The target is a DUF7018 domain-containing protein from Bacillus, or possibly one domain of it: MNAKKLVIFVLPIMLLGGCGTDSTDKVEKKLGSKIESKEEKTVNSTRKLKVEEYAPALIEPMTDATKIFTDIENLLKTDKPYEEFKADHQVMVTSLNKDFKKIKEINPPNEFVEEQKQMVKVMETYEEACRLQTEAFSEKNKEKMELSKQKMYEAGKLSKEITTRIGDRLGEMERQGKG

The starting binder is a nanobody, numbered sequentially along its chain: DVQLVESGGGLVQAGGSLRVSCAASGRTSSINTMGWFRQAPGKEREFVAAIQTLTDITYYADSVKGRFTISRDSAKNTVYLQMNSLKPEDTAVYYCAADRNFVIIAILQAEDPSYWGQGTQVTVSS

Predicted structure:
Amino acid sequence: MNAKKLVIFVLPIMLLGGCGTDSTDKVEKKLGSKIESKEEKTVNSTRKLKVEEYAPALIEPMTDATKIFTDIENLLKTDKPYEEFKADHQVMVTSLNKDFKKIKEINPPNEFVEEQKQMVKVMETYEEACRLQTEAFSEKNKEKMELSKQKMYEAGKLSKEITTRIGDRLGEMERQGKG
Amino acid sequence: DVQLVESGGGLVQAGGSLRVSCAASGRTSSINTMGWFRQAPGKEREFVAAIQTLTDITYYADSVKGRFTISRDSAKNTVYLQMNSLKPEDTAVYYCAADRNFVIIAILQAEDPSYWGQGTQVTVSS
């Protein structure tokens, strides 16, 4: 029994884990400018989706994010220091964040408001996990890496539960309406 | 219940092509993704390709990208895997899988696809 695809989000990055530096939970100083990024193109409200449009709206960005997560996992399996793949990693995380944003901005039909609220929380957890991963590499911080892995796992598990529920509800609606 | 029946396997020379099919029957309204896995002797079952049944969005394992194409006949609840430029390393039993989840990532979790076919043998000779 060896289906290991979900492991992509859970697999411990033991190659990064060497003997750890003691880490304290401390707030890093915020440097100088707080530039508030205003995404003017995201100010465009998306129209409220019809019931049949909700799952299709999730599929493309989630599939794209899956491809990027797989690419990151493959990159992390190499025995290279972070400095050699930092730029590629940053591009991948930026692309992931665009996918997460697309999902968070969906205006759901009434039937799926609760699932959308949960999906937004999942995307925020993924965003946090990506930030923690980047910081962990930059700081050589094992505790942030482990926290990132935990958040990746939790987000993936919840995402699977939500999308399974959406699929089940759509199937039930189809059986009731079309037989 | 859903039944998946594969067909089209066989023996082919390296460099050749083969198309396998998977027909779904029964309660097909519960299928939102379909895909293919394969298992070579002595190896773990591995993901090959998947298709989302609402949008036809596809996803491929790196080892088959550019050589294999998954497609679907929406009217017949059937998926196809066109395998070109076959290599001896592609020799395996190919299993059709289907899942209730509409997101392809769930079918990548081979432990838990909702439905499996019985498999069809593909043998690529050198």
């Amino acid at each position: 029994m060896n289906a290991k695809k979900l492991v992509i989000f859970v697999l411990p990055i033991m190659l990064l884990g060497g003997c750890g530096t003691d880490s304290t939970d401390k707030v890093e100083k915020k440097l100088g400018s707080k530039i508030e990024s205003k995404e003017e193109k995201t100010v465009n409200s998306t129209r409220k989706l019809k019931v049949e449009e909700y799952a299709p709206a999730l599929i493309e960005p989630m599939t794209d994010a899956t491809k990027i997560f797989t690419d990151i996992e493959n990159l992390l399996k190499t025995d290279k220091p972070y400095e050699e793949f930092k730029a590629d990693h940053q591009v991948m995380v930026t692309s992931l964040n665009k996918d997460f944003k697309k999902i968070k901005e969906i205006n759901p039909p009434n039937e799926f408001v609760e699932e959308q609220k949960q999906m937004v929380k999942v995307m925020e957890t993924y965003e946090e996990a990506c930030r923690l991963q980047t910081e962990a590499f930059s700081e050589k911080n094992k505790e942030k890496m482990e926290l990132s892995k935990q958040k990746m796992y939790e987000a993936g598990k919840l995402s699977k539960e939500i999308t399974t529920r959406i699929g089940d509800r759509l199937g039930e609606m189809e059986r009731q309406g079309k037989g | 219940d859903v039944q998946l029946v594969e067909s089209g396997g066989g023996l082919v020379q390296a460099g050749g092509s083969l198309r396998v099919s998977c027909a779904a029957s029964g309660r097909t309204s519960s299928i939102n993704t379909m895909g293919w896995f394969r298992q070579a002797p002595g190896k773990e079952r591995e993901f090959v390709a998947a298709i989302q049944t609402l949008t036809d969005i596809t996803y491929y394992a790196d080892s088959v990208k550019g050589r294999f194409t998954i497609s679907r006949d929406s009217a017949k609840n059937t998926v196809y895997l066109q395998m070109n430029s076959l290599k001896p390393e592609d020799t395996a039993v190919y299993y059709c899988a289907a899942d209730r989840n509409f997101v392809i990532i769930a079918i990548l979790q081979a432990e838990d696809p909702s439905y499996w076919g019985q498999g069809t043998q593909v043998t690529v000779s050198s």

All structures and binding changes here come from a model's predictions for each variant, not from measurements.

## Positions 52, 102 and 110

What does Q52->E/F102->P/A110->G do to the nanobody, whose Q52 rests on target I59, F102 lies against target A55, L58, I59, T163 and I166, and A110 makes no steady contact?

It is predicted to destabilize the complex greatly, and the starting design remains the baseline. No reliable pose emerges. Proline may distort CDR3 while removing a large hydrophobic contact, though the three effects cannot be separated.

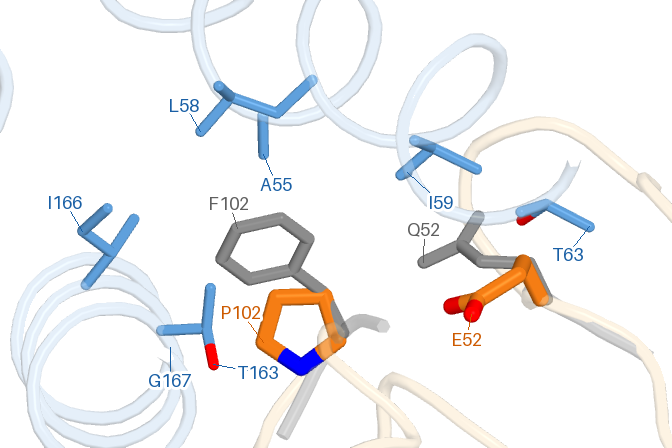
F102->P/Q52->E on the earlier pose near target A55, I59 and T163, with old side chains gray, new ones orange and target residues blue. Only one of the repeated predictions is pictured each time, with dashes for its possible hydrogen bonds; some don't hold up in repeat predictions, and the text doesn't count them.

## Positions 59, 102 and 110

With Y59 lying against target K67, how does Y59->I/F102->Y/A110->V fare?

It is predicted to be harmless but no improvement, so the baseline stays. In a shifted pose, binder I59 meets target T66 and K67, Y102 meets target A55, I59, G167 and L170, and V110 reaches target Y153, G156 and K157. Binder D99 gains a salt bridge to target K160, while T55 and I57 lose contacts in CDR2. Gains and losses may cancel.

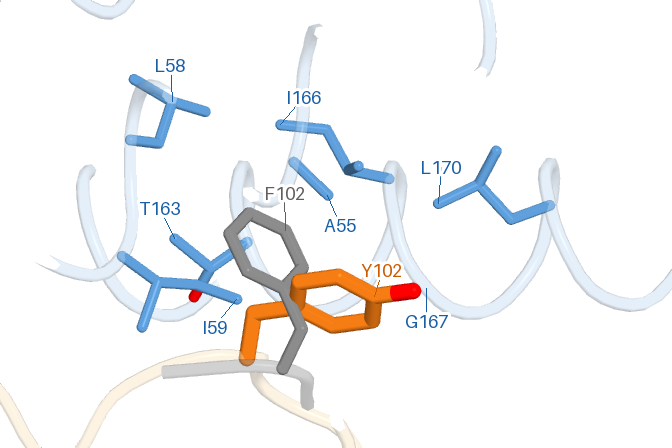
F102->Y beside target A55, I59, G167 and L170.

## Positions 55, 102 and 108

What about T55->V/F102->I/L108->R, where T55 sits on target P56, F102 covers the hydrophobic patch around target I59, and L108 grazes target T66?

This mutant is predicted to bind better and becomes the baseline. V55 stays on P56, I102 keeps target A55, I59, T163 and I166, and R108 makes only glancing contacts. The pose shifts, letting binder S29 hydrogen-bond to target R175. Valine and isoleucine plausibly suit these nonpolar surfaces, but no substitution can be credited alone.

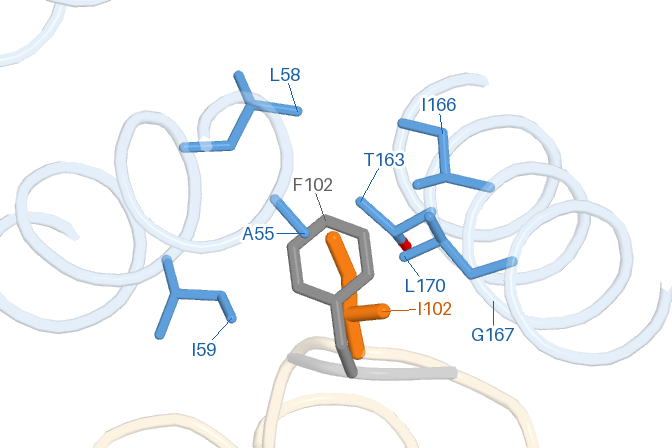
F102->I near target A55, I59 and I166, with the old binder laid onto the new pose.

## Positions 52, 59 and 109

How does Q52->R/Y59->T/Q109->L compare, given that Q52 contacts target I59, Y59 contacts target K67, and Q109 just brushes target I13?

It is predicted to be harmful and is dropped. The nanobody takes a different pose, where R52 has no steady partner and T59 and L109 only skim target T63 and K160, respectively. Losing two CDR2 contacts is a likely cause.

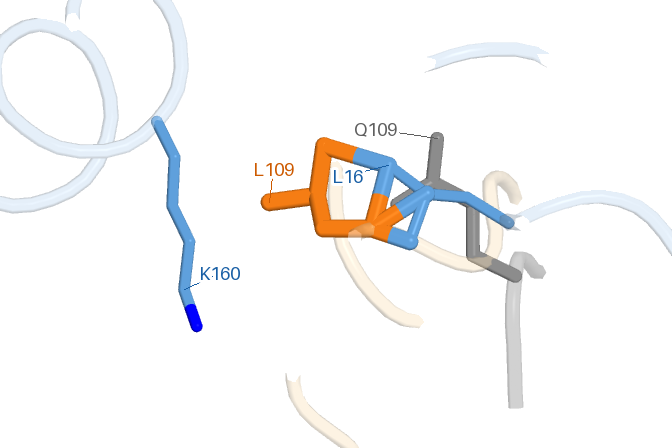
Q109->L near target L16 and K160, with the old binder laid onto the new pose.

## Position 32

In CDR1, N32 hardly reaches target G167, so what follows from N32->Q?

The substitution is predicted to stabilize the complex and is carried forward. As the pose shifts, Q32 settles against G167 and hydrogen-bonds to its backbone. Glycine leaves the helix backbone accessible, and one extra methylene probably gives the amide the reach it needs.

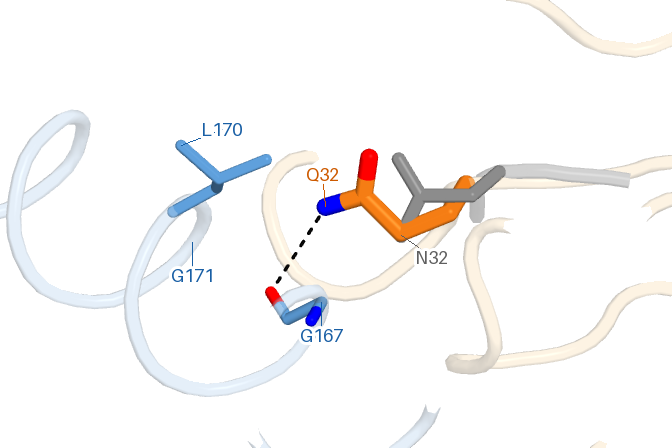
N32->Q beside target G167, L170 and G171.

## Positions 103, 104 and 108

What happens with V103->P/I104->W/R108->K, when V103 rests on target M62 and T163, I104 has no steady contact, and R108 grazes target T66 and T70?

The mutant is predicted to bind much worse and is discarded. There is no dependable pose to inspect. Proline could constrain the loop, or tryptophan could crowd it.

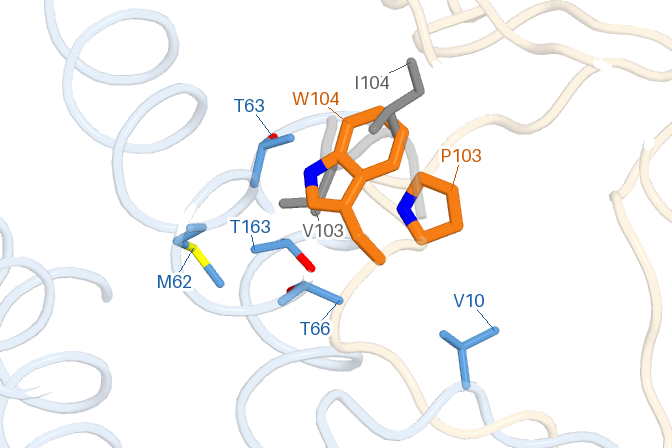
I104->W/V103->P on the earlier pose, near target M62, T63, T66 and T163.

## Positions 100, 101 and 109

R100 forms a salt bridge with target D168 and touches T164, N101 hydrogen-bonds to target T163, T164 and the K160 backbone, and Q109 lacks a steady partner. What does R100->K/N101->R/Q109->N do?

It is predicted to be very harmful, and the baseline stands. The model finds no convincing pose. Lysine keeps the charge at 100, but a long arginine at 101 seems unlikely to reproduce asparagine's compact hydrogen-bond network.

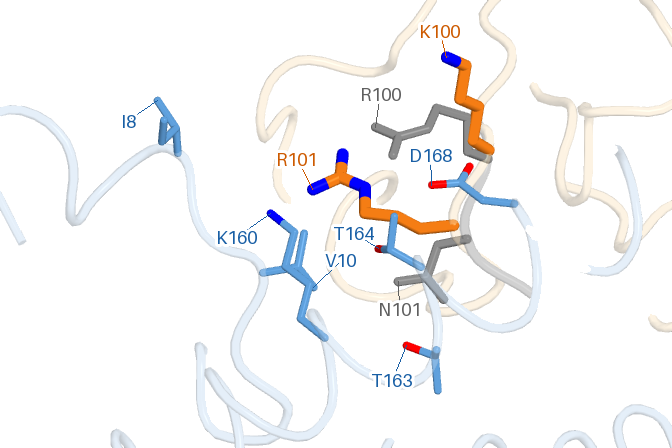
N101->R/R100->K on the earlier pose, near target K160, T163, T164 and D168.

## Positions 27, 52 and 112

How does R27->S/Q52->N/D112->Q fare, with R27 against the like-charged target R175, Q52 on target I59, and D112 in a salt bridge with target K160?

It is predicted to destabilize the complex and is not kept. In the shifted pose, S27 has no steady contact, N52 scarcely reaches I59, and Q112 offers K160 a hydrogen bond in place of the salt bridge. These losses may outweigh any relief from charge repulsion.

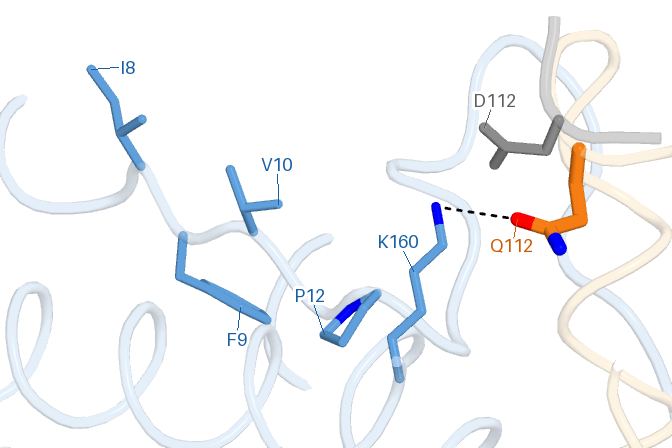
D112->Q near target K160, V10 and P12.

## Position 102

I102 nestles against target A55, I59, T163 and I166. What is the effect of I102->V?

Binding is predicted to be far worse, so isoleucine stays. The pose shifts, and V102 keeps the other three partners and adds a backbone hydrogen bond with T163, but loses target I59. Being one carbon shorter, it probably cannot span the patch between the two helices.

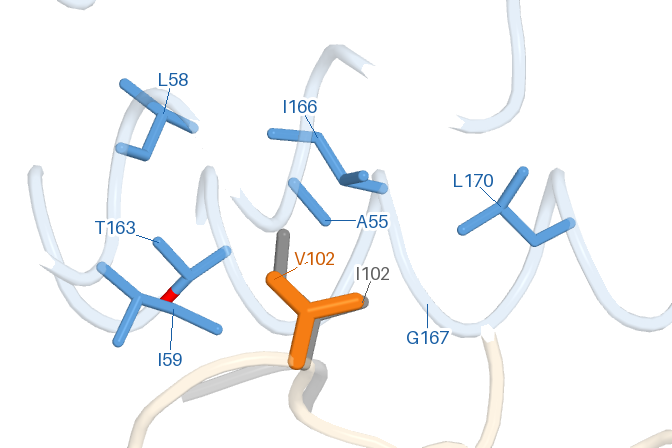
I102->V among target A55, I59, T163 and I166.

## Positions 32, 102 and 111

And Q32->K/I102->L/E111->G, where Q32 bonds to the target G167 backbone, I102 holds that same patch, and E111 has no steady contact?

This mutant is predicted to destabilize the complex severely and is set aside. The pose shifts: K32 touches G167 without the hydrogen bond, G111 brushes target K160, and D112 loses its salt bridge. L102, like valine, misses target I59, suggesting that shape matters as well as hydrophobicity, although leucine is not tested alone.

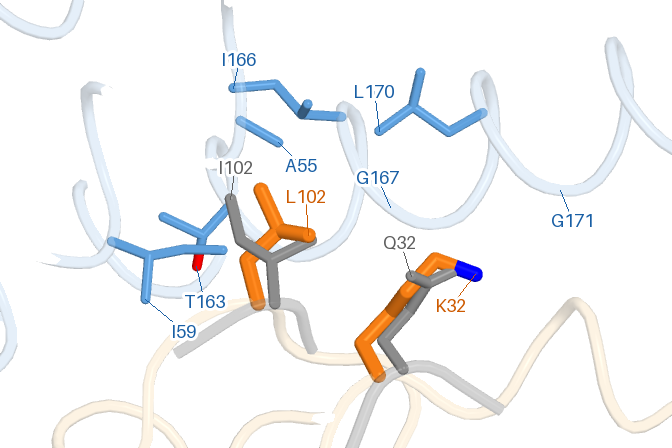
I102->L/Q32->K near target I59, I166 and G167.

## Positions 29, 59 and 104

What comes of S29->L/Y59->F/I104->W, given that S29 touches target E174 and hydrogen-bonds to R175, Y59 leans on target K67, and I104 has no steady partner?

It is predicted to bind worse, leaving the baseline unchanged. After a shift in pose, L29 touches E174 and R175 without a hydrogen bond, F59 moves to target T63, and W104 finds no steady contact. Removing two hydroxyls near charged target residues may be the cost.

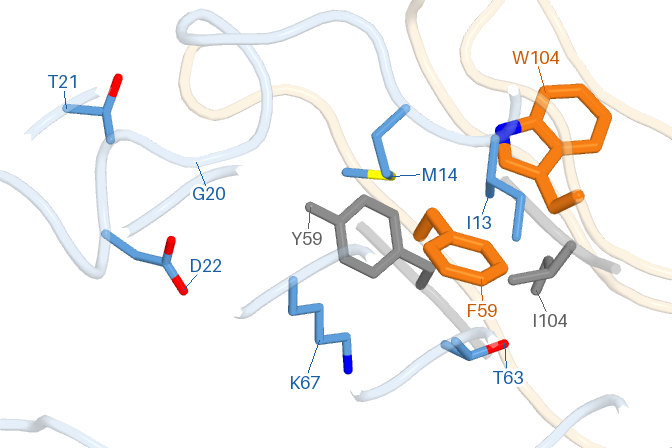
Y59->F/I104->W near target T63 and K67.

## Position 55

V55 sits on target P56, so how does V55->W change things?

It is predicted to be strongly harmful, and valine is retained. W55 touches more of the target, covering A55, P56 and I59, but the pose shifts. Binder S29 and D112 lose their polar bonds, and binder K65 approaches the like-charged target K67. The bulky ring probably pushes the rest of the interface out of register.

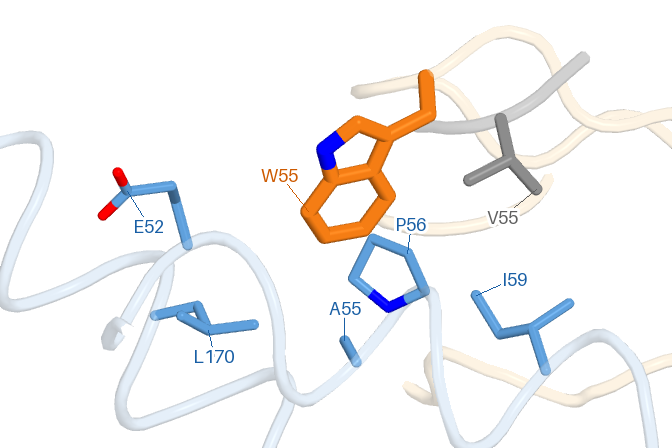
V55->W beside target A55, P56 and I59.

## Position 52

What does Q52->M do on its own, with Q52 resting on target I59?

The mutant is predicted to bind far worse and is dropped. M52 contacts target A55, P56 and I59, but in a different pose. Those contacts do not explain the loss, though every mutant replacing Q52 is predicted to bind worse, hinting that glutamine helps set the orientation.

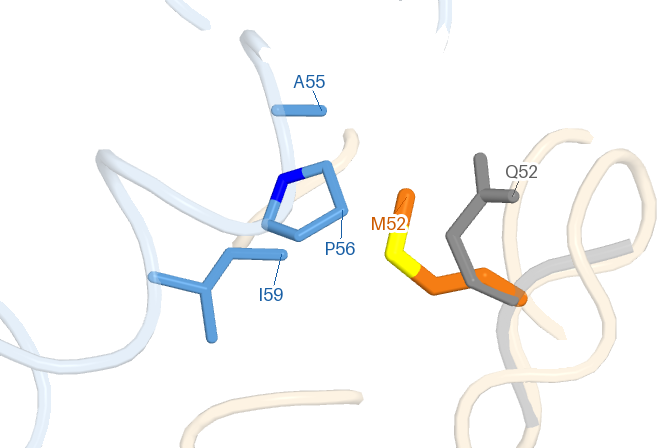
Q52->M near target A55, P56 and I59, with the old binder laid onto the new pose.

## Positions 54, 101 and 108

How does L54->V/N101->Y/R108->T do, where L54 lies on target P56, N101 bonds to target K160, T163 and T164, and R108 skims target T66 and T70?

It is predicted to destabilize the complex sharply and is not adopted. No trustworthy pose results. Like arginine, tyrosine may be too large for the network at 101, but neither is tested alone.

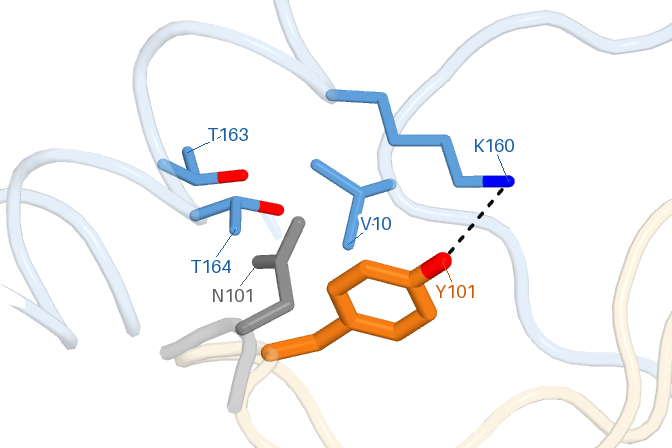
N101->Y near target K160, T163 and T164.

## Positions 105, 109 and 113

With I105 against target T66, and neither Q109 nor P113 in steady contact, what does I105->T/Q109->N/P113->V bring?

It is predicted to be helpful, and all three substitutions enter the baseline. The pose shifts, and T105 keeps the contact with T66 while adding a hydrogen bond. That pairing may contribute, though N109 and V113, still without steady contacts, could act through loop shape.

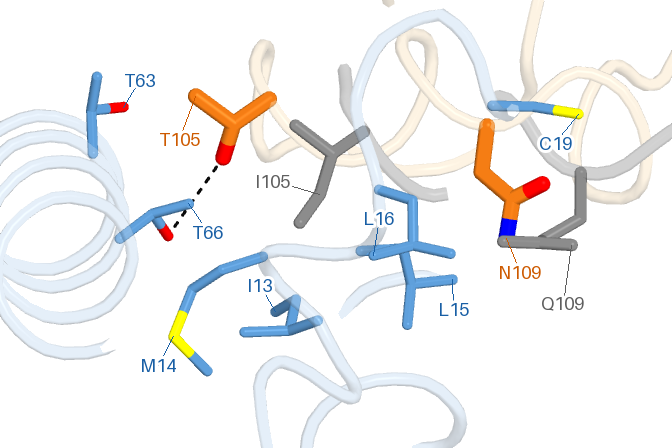
I105->T/Q109->N near target T63 and T66.

## Position 103

V103 rests on target M62 and T163. What happens with V103->E?

It is predicted to leave binding about the same, so valine stays. E103 keeps both contacts, perhaps through its methylene groups, which suggests some tolerance here. T105 loses its hydrogen bond without a clear penalty, so that bond may not be decisive.

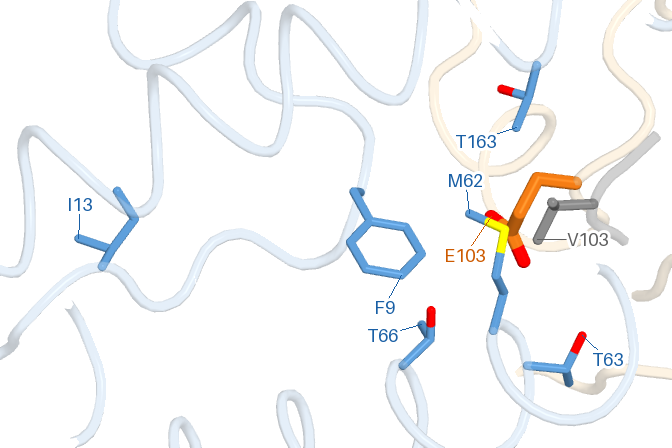
V103->E beside target M62 and T163.

## What the target wants

The best design carries N32->Q/T55->V/F102->I/I105->T/L108->R/Q109->N/P113->V and is predicted to bind far better than the start, with a confidently modelled interface: DVQLVESGGGLVQAGGSLRVSCAASGRTSSIQTMGWFRQAPGKEREFVAAIQTLVDITYYADSVKGRFTISRDSAKNTVYLQMNSLKPEDTAVYYCAADRNIVITAIRNAEDVSYWGQGTQVTVSS

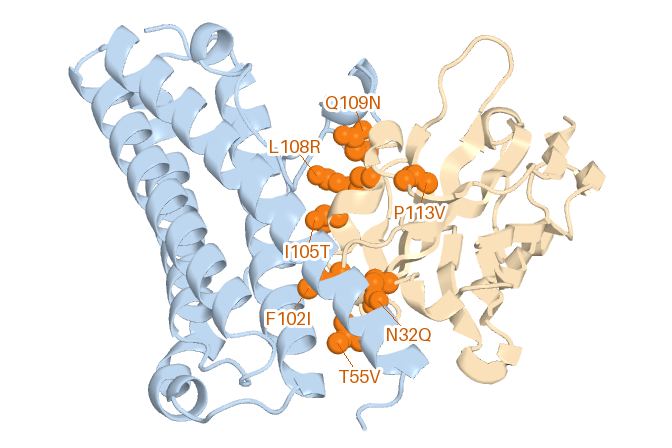
The final complex, with the target pale blue, the binder pale orange and side chains that differ from the start as orange spheres.

The predictions favor a CDR3 that combines close hydrophobic fit with polar anchors. Binder position 102 needs a side chain that reaches target I59 in the patch with A55, T163 and I166, as isoleucine does. Around it, the favored design keeps N101 bonded to target K160, T163 and T164, and R100 and D112 paired with target D168 and K160. Position 103 accepts valine or glutamate, and threonine suits 105 beside target T66.

Outside CDR3, the predictions favor Q32 for the target G167 backbone, Q52 on target I59, a compact side chain at 55 on target P56, and Y59 against target K67. They argue against shortening 102, enlarging 55 or replacing Q52, and less certainly against bulky residues at 101 or proline at 102 and 103. Extra contacts at one position are not enough when the rest of the interface moves out of place.